The target is a glutathione transferase from Gastropoda.

Target sequence: MTNITLEDIVLPGTVSIFAALQLTRIAKKVGVMRGKFKIAFPATTGEPTFERAFRAQQNTLEFMPIFMPCLWVSGIFFHPVPSALAGVVYLYSRHRYFEGYIKSVEDRLPGFKLGVRCLMVMLFMSSCGLSTTLLRRYADIDIAQTFWQIVEKYLPSK

Starting minibinder sequence: SAELIVALVVLALSDDEDVAEAALEALEEIAEDGDDEDFYFLLFAGWLAQQDPDIPPSRYERIYIRAFVARFSGDDDDDRRRRR

The predicted pose of the binder on its target:
């Protein structure tokens, strides 16, 4: 049975708050641009730079329901340190995505690709943690024990 | 290859700090230069090591940290230095 303390999950929690602050900052920047270009509510078009910023904000909101489960499941069932590291890189990727999208449609791609790579890594970590836990808890299968039996047979002890 | 990554992870867990450091440096090269499959397998091997309660957390945590830093620092450099 896994014993999880609040101290174990402080890193995903911190990343989650930084994600919320990032969304606030992006919303503020889009609001400033709406005023600058005199885009009336509820319009989302009218100036190309504003349109790109608005779409960047919208896409970032759309990915948040993917990012948050990936962060927390990998942090709880895999390990909070690599989960938070991937989460921090993801937030950086979204900064690059937003700032790049403002410059041009093409300049959004490096940040977007980096963000997808972070999500894939967190999904992989989540899958490892969940699958090994499910196998151990509900099927009485311990693949880690099998791995170490093989390692001890063929490699030097640690 | 998978066998190399397993061997390096085991060596990175070694009590001998010189052996562990050499293994960590090789794992960094794999994380930086390897394909996604190599990186995922590196993480999987680290996960299997993490399941051994006799391994102090600091030994497998440094594997995760150094691999992540190596993997994702290169992406930033590539973007800024795309042209030679």
């Amino acid at each position: 049975m896994t014993n999880i303390t609040l101290e174990d999950i402080v890193l995903p929690g911190t990343v989650s708050i930084f994600a919320a602050l990032q969304l606030t900052r992006i919303a503020k920047k889009v609001g400033v641009m709406r005023g600058k270009f005199k885009i009336a509510f509820p319009a989302t078009t009218g100036e190309p730079t504003f349109e790109r910023a608005f779409r960047a904000q919208q896409n970032t909101l759309e990915f948040m329901p993917i990012f948050m489960p990936c962060l927390w499941v990998s942090g709880i069932f895999f390990h909070p340190v690599p989960s938070a590291l991937a989460g921090v890189v993801y937030l950086y990727s979204r900064h690059r995505y937003f700032e790049g999208y403002i410059k041009s449609v093409e300049d959004r791609l490096p940040g977007f690709k980096l963000g997808v790579r972070c999500l894939m890594v967190m999904l992989f970590m989540s899958s490892c943690g969940l699958s090994t836990t499910l196998l151990r808890r509900y099927a009485d299968i311990d693949i880690a024990q099998t791995f170490w039996q093989i390692v001890e047979k063929y490699l030097p002890s640690k | 290859s998978a066998e190399l990554i397993v061997a390096l992870v085991v060596l990175a867990l070694s009590d001998d700090e010189d052996v562990a450091e050499a293994a960590l440096e090789a794992l960094e090269e794999i994380a930086e230069d390897g394909d996604d499959e190599d990186f995922y397998f590196l993480l999987f091997a680290g996960w299997l090591a993490q399941q051994d309660p006799d391994i102090p957390p600091s030994r497998y945590e440094r594997i995760y940290i150094r691999a992540f830093v190596a993997r994702f620092s290169g992406d930033d450099d590539d973007d800024r230095r795309r042209r030679r």

All structures and binding outcomes here come from computational prediction, not measurement.

## Trial 1

Ile55→Ser/Tyr64→Met changes a binder loop residue that rests on the target's Trp148 and a helix 4 residue lying against its Phe78, His79 and Pro82. The design is predicted to bind far worse than the starting baseline. Ser55 finds no lasting partner and Met64 keeps only Pro82. Both substitutions give up packing, and either could be responsible.

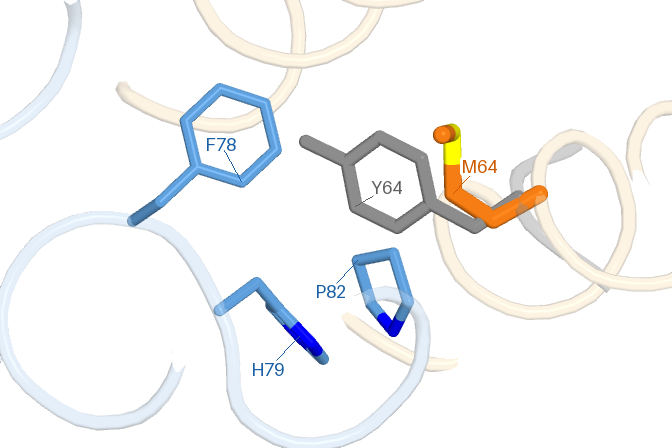
Tyr64→Met beside target Phe78, His79 and Pro82, with the old side chain gray, the new one orange and target residues blue. In every panel, a dashed line is a polar contact in that particular model; the text follows the consensus of the predictions, so the two can differ.

## Trial 2

Leu43→His/Ile55→Met replaces the helix 3 leucine touching target Met125, along with the isoleucine on Trp148. Predicted affinity is far lower. The binder cannot be placed reliably, so its new contacts are unknown. A polar histidine may be unwelcome on this greasy surface, though Met55 could share the blame.

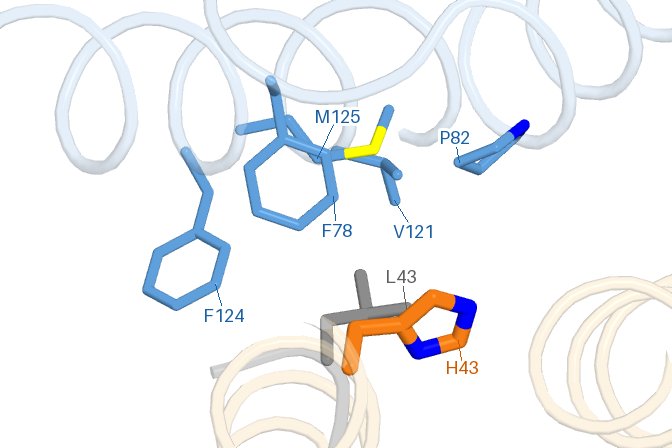
Leu43→His with target Phe78, Pro82, Val121, Phe124 and Met125.

## Trial 3

Next is Gln50→Leu/Asp76→Ile. Gln50, in helix 3, hydrogen-bonds to the backbone of target Phe78 and touches His79, while Asp76, in helix 4, leans on Tyr92. This pair is predicted to bind worse. The His79 and Tyr92 packing survives, but leucine's side chain cannot hydrogen-bond, a plausible cost. Binder Glu61 also loses its hydrogen bond to His79.

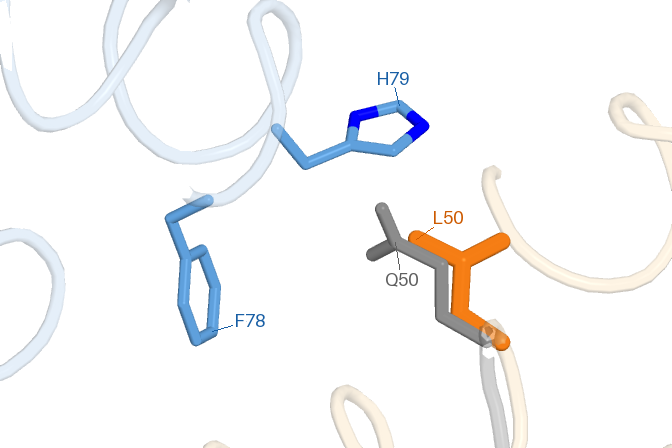
Gln50→Leu near target Phe78 and His79.

## Trial 4

Trp47→Phe alters a helix 3 residue that sits against target Phe77, Phe78, Cys128, Gly129 and Thr132 and hydrogen-bonds to that threonine. Predicted affinity is higher, and this becomes the baseline. Phe47 gives up Phe77 and the hydrogen bond but keeps the rest. Binder Tyr60 now reaches His79, while Glu61 loses its bond there and touches Val81. Perhaps the smaller ring lets the helices settle more comfortably.

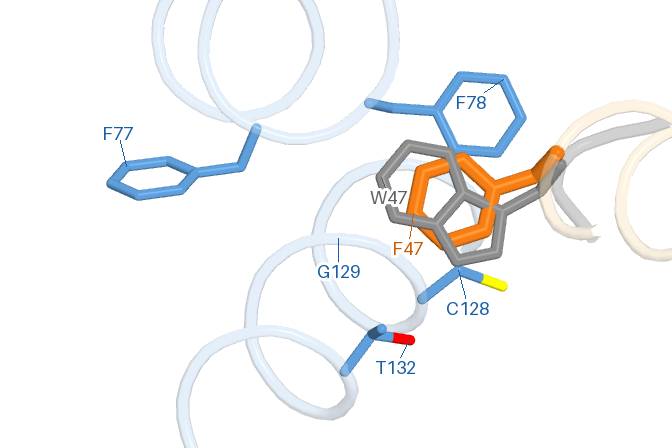
Trp47→Phe among target Phe77, Phe78, Cys128, Gly129 and Thr132.

## Trial 5

Tyr60→His/Asp76→Glu changes two helix 4 residues. In the new baseline, Tyr60 touches target His79, and Asp76 makes a hydrogen bond to Tyr92 and a salt bridge to Arg96. Predicted binding is about the same, so the baseline stays. His60 drifts out of contact and Glu76 only grazes its partners, suggesting that these interactions contribute little.

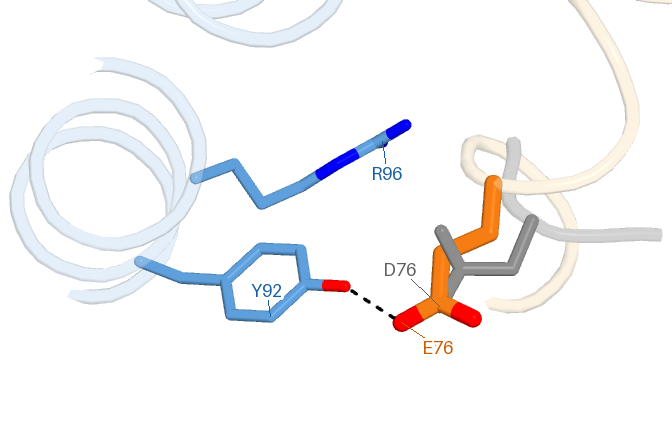
Asp76→Glu beside target Tyr92 and Arg96.

## Trial 6

Tyr40→His/Leu48→Phe falls in helix 3, where Tyr40 covers target Val121 and Phe124, and Leu48 meets Ile143, Ala144 and Phe147. The result is predicted to bind worse. His40 retains only Phe124. Phe48 keeps leucine's partners and adds a backbone hydrogen bond to Trp148, but binder Ala49 slips off that residue. Lost hydrophobic cover at 40 or crowding at 48 could explain it.

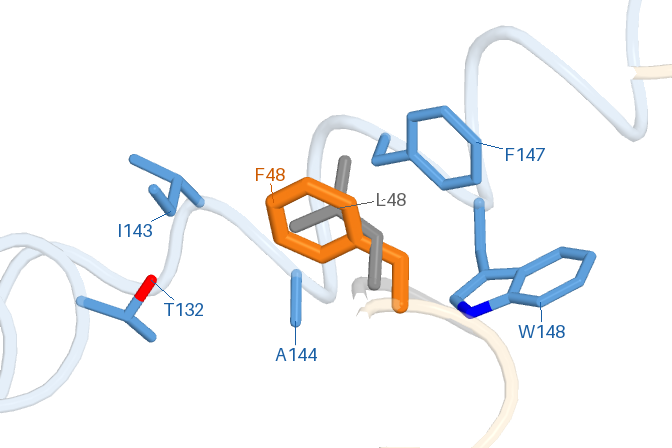
Leu48→Phe with target Thr132, Ile143, Ala144, Phe147 and Trp148.

## Trial 7

Asp52→Asn/Arg83→His removes a loop charge that just brushes target Trp148 and changes a helix 5 residue with no stable target contact. The design is predicted to bind better, and both substitutions enter the baseline. Asn52 settles on Trp148, while binder Ala49 gains Phe147 packing and a backbone hydrogen bond to Trp148. His83 stays out of contact. A neutral amide probably suits the indole better than a carboxylate, although it is not tested alone.

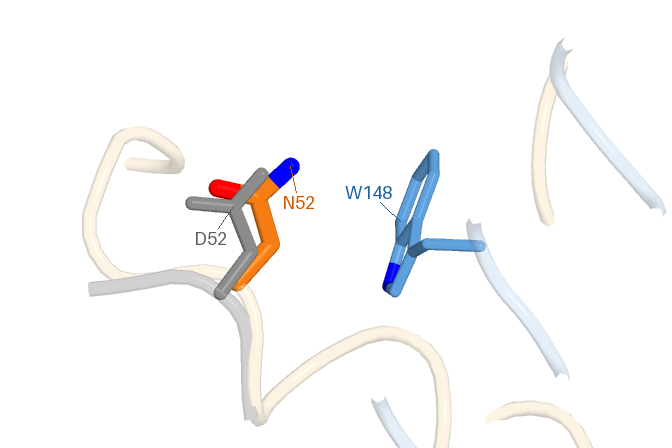
Asp52→Asn next to target Trp148.

## Trial 8

Tyr40→Phe/Phe68→Met takes the hydroxyl off the ring on target Val121 and Phe124, and replaces the helix 4 ring nestled among Pro82, Leu85, Ala86, Val121 and Met125. Predicted affinity hardly moves, and neither is kept. Phe40 adds Met120, and Met68 holds all but Met125. A flexible hydrophobic chain apparently can stand in for the ring at 68.

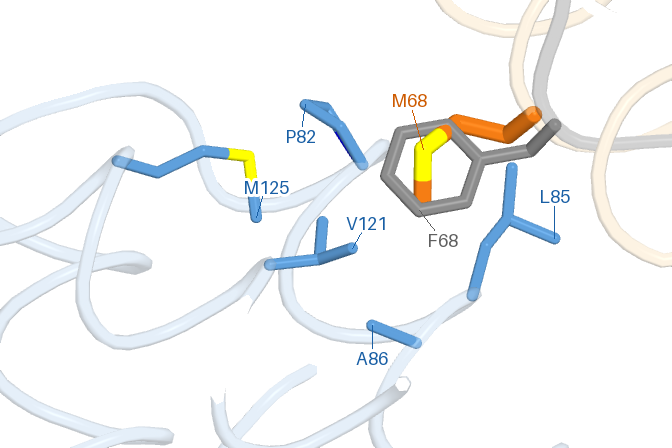
Phe68→Met among target Pro82, Leu85, Ala86, Val121 and Met125.

## Trial 9

Gly46→Ala adds a methyl group at a helix 3 position that does not engage the target. Predicted binding is essentially unchanged, and glycine stays. Ala46 makes no lasting contact either, and alanine's greater helix preference brings no evident benefit.

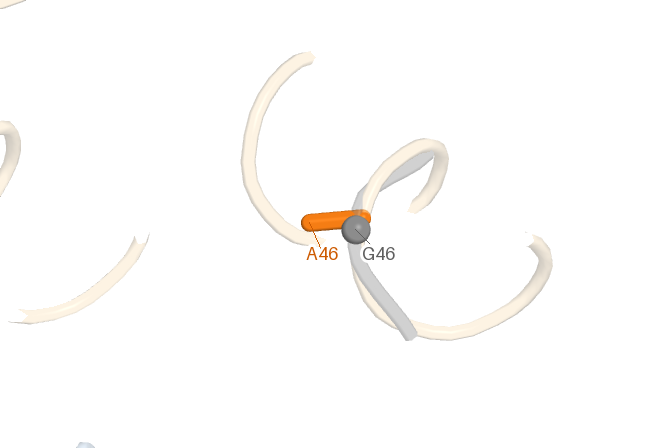
Gly46→Ala, with no target residue near enough to draw.

## Trial 10

Phe72→Val shortens a helix 4 side chain that spans target Val89 and Leu114. Predicted affinity is lower. Val72 scarcely reaches Val89 and loses Leu114, so hydrophobic character alone seems insufficient here: the side chain also needs reach.

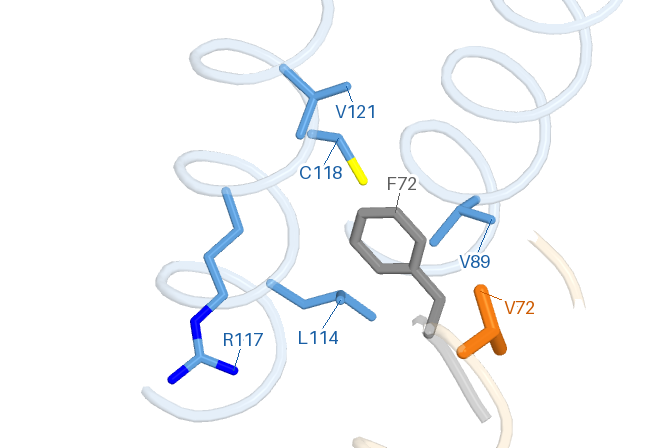
Phe72→Val with target Val89, Leu114, Arg117, Cys118 and Val121.

## Trial 11

In Ala49→Pro/Asn52→Asp, the outgoing helix 3 alanine touches target Phe147 and hydrogen-bonds through its backbone to Trp148, on which Asn52 also rests. This variant is predicted to bind worse. Pro49 touches Trp148, but the backbone bonds from binder residues 48 and 49 vanish, and Asp52 and Leu13 lose contact with it. Proline may distort the helix end, and the restored charge may compound the problem.

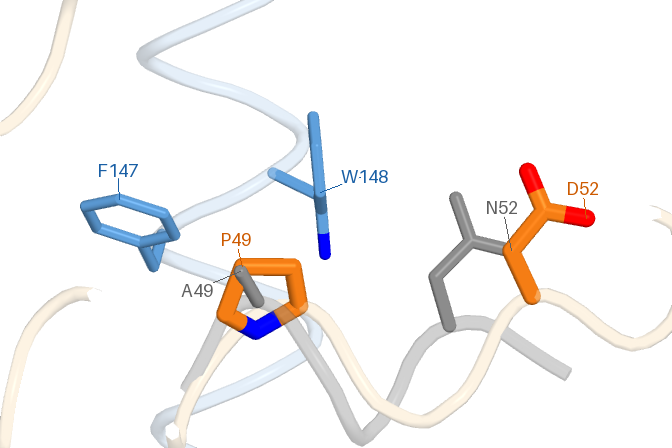
Ala49→Pro and Asn52→Asp near target Phe147 and Trp148.

## Trial 12

Phe39→Leu/Phe72→His exchanges the helix 3 ring on target Val121 and the helix 4 ring on Val89 and Leu114. Predicted affinity comes out lower. Leu39 only skims Val121, and His72 keeps Val89 but not Leu114. Binder Ala49 also loses its hold on Phe147 and Trp148. Both smaller side chains probably cover the target less well, though their effects cannot be separated.

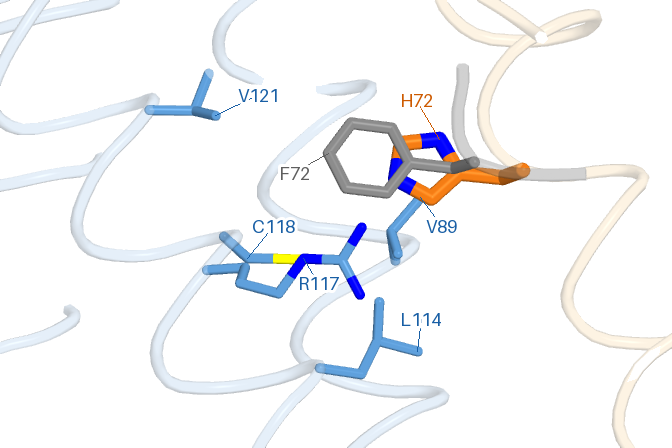
Phe72→His with target Val89, Leu114, Arg117, Cys118 and Val121.

## Trial 13

Phe72→Tyr/Arg80→Lys revisits the ring on target Val89 and Leu114 and swaps a helix 5 residue lacking a stable partner. The pair is predicted to bind about as well as the baseline, which stands. Tyr72 preserves both contacts and Lys80 makes none. Set beside valine and histidine, tyrosine suggests that position 72 needs a full-sized ring and tolerates a hydroxyl.

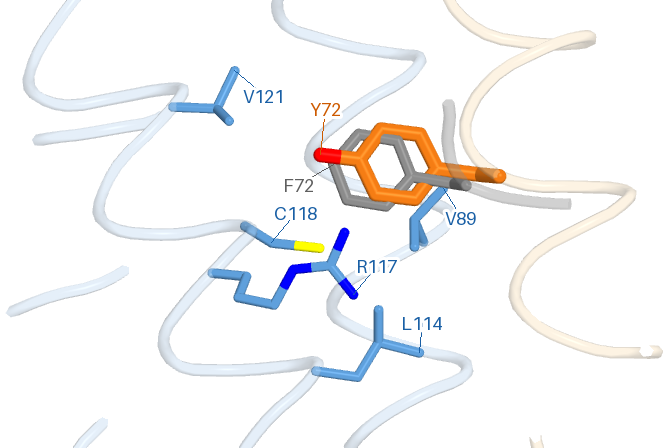
Phe72→Tyr with target Val89, Leu114, Arg117, Cys118 and Val121.

## Trial 14

Phe39→Arg/Phe68→Ile replaces two rings that share target Val121, with Phe68 also meeting Pro82, Leu85, Ala86 and Met125. The design is predicted to bind worse. Arg39 makes no persistent contact and Ile68 keeps only Val121. A charge is probably ill-suited to this patch, and branched isoleucine seems unable to extend as methionine does.

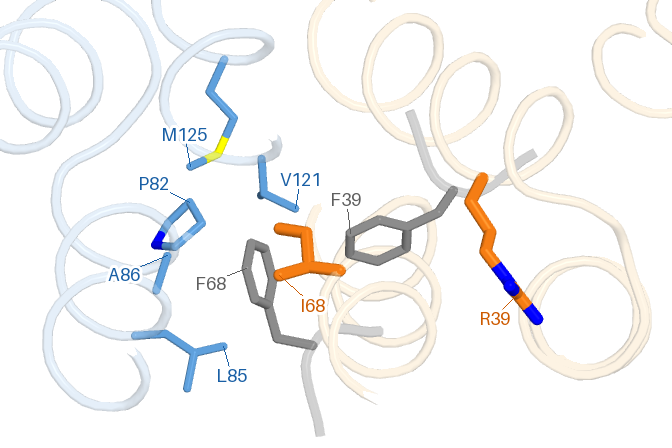
Phe68→Ile and Phe39→Arg with target Pro82, Leu85, Ala86, Val121 and Met125.

## Trial 15

Ala45→Val/Phe68→Met enlarges a helix 3 residue that only grazes target Phe147, and again replaces the ring among Pro82, Leu85, Ala86, Val121 and Met125. Predicted affinity is higher, making this the baseline. Val45 now lies against Phe147, and Met68 again keeps all but Met125. Binder Gln51 and Glu61 gain hydrogen bonds to Arg136 and His79, respectively, while Leu43 leaves Met125. Since Met68 brought no gain alongside Phe40, valine filling a gap is the likelier cause, but neither is isolated.

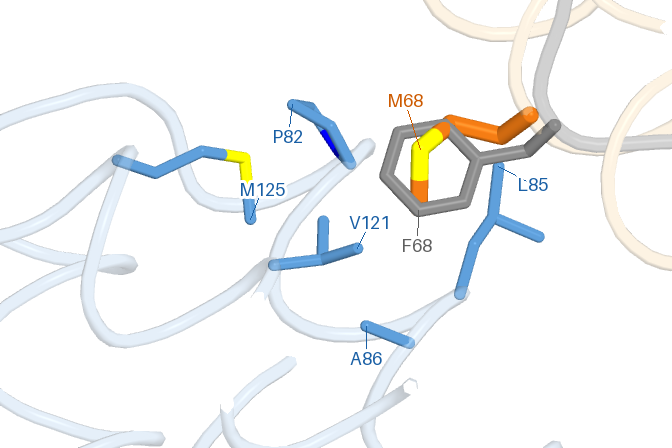
Phe68→Met among target Pro82, Leu85, Ala86, Val121 and Met125.

## Trial 16

Asp33→Glu/Tyr40→Phe pairs a helix 2 position that does not engage the target with the ring on its Val121 and Phe124. Predicted affinity is much the same, and the baseline holds. Glu33 remains unengaged and Phe40 keeps both partners, so the hydroxyl looks dispensable.

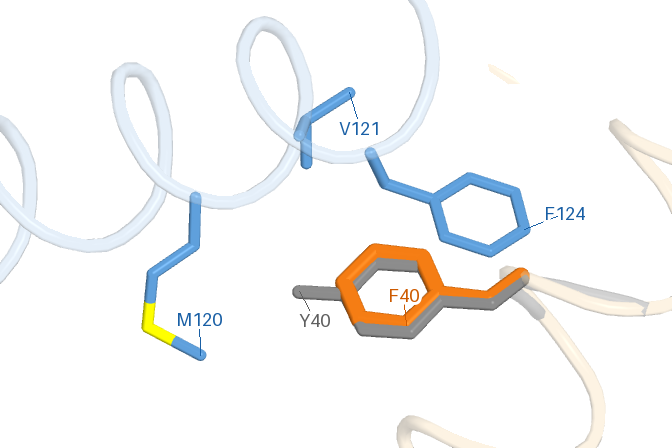
Tyr40→Phe beside target Met120, Val121 and Phe124.

## Trial 17

Ala26→Gly/Tyr40→Phe combines another noncontacting helix 2 position with the same ring on target Val121 and Phe124. Predicted binding shows no real change, and neither substitution is adopted. Gly26 forms no stable contact and Phe40 packs as tyrosine does, again suggesting that the ring is what counts.

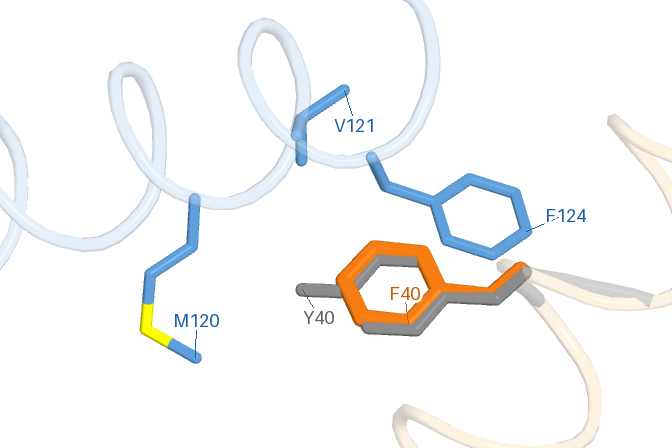
Tyr40→Phe with target Met120, Val121 and Phe124.

## What the target wants

The best design is that of trial 15, carrying Ala45→Val/Trp47→Phe/Asp52→Asn/Phe68→Met/Arg83→His. It is predicted to bind far better than the start, with a confidently modelled interface.

Final sequence: SAELIVALVVLALSDDEDVAEAALEALEEIAEDGDDEDFYFLLFVGFLAQQNPDIPPSRYERIYIRAMVARFSGDDDDDRRRHR

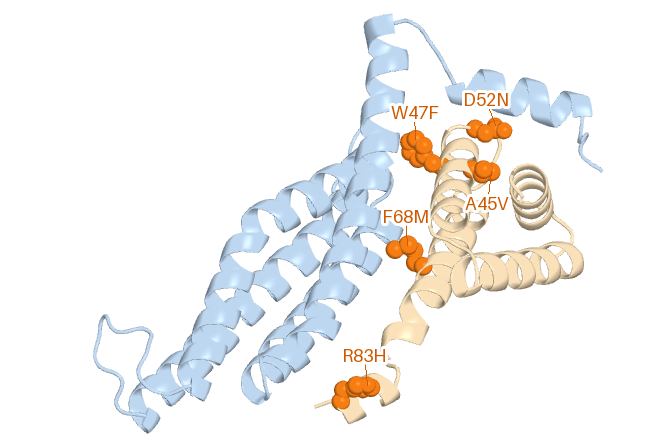
The final complex, with the target pale blue, the binder pale orange and side chains that differ from the start as orange spheres.

The predictions favor a largely hydrophobic face on binder helices 3 and 4. Position 47 does better with phenylalanine than tryptophan against target Phe78 and Cys128, the only gain traced to a single substitution. Phenylalanine or tyrosine suits 40, over target Val121 and Phe124, and 72, over Val89 and Leu114. Position 68 takes phenylalanine or methionine to reach target Pro82, Leu85 and Ala86. Paired substitutions also argue for keeping Phe39, Leu43 and Tyr64.

Around target Phe147 and Trp148, the favored binder residues are Val45, Leu48, Ala49, neutral Asn52 and Ile55. Near target Phe78 and His79, binder Gln50 and Glu61 supply hydrogen bonds.

The predictions disfavor shortening residue 72 and, less certainly, polar or charged groups on the hydrophobic patches, isoleucine at 68 and proline at 49. Conservative substitutions away from the interface generally make little predicted difference.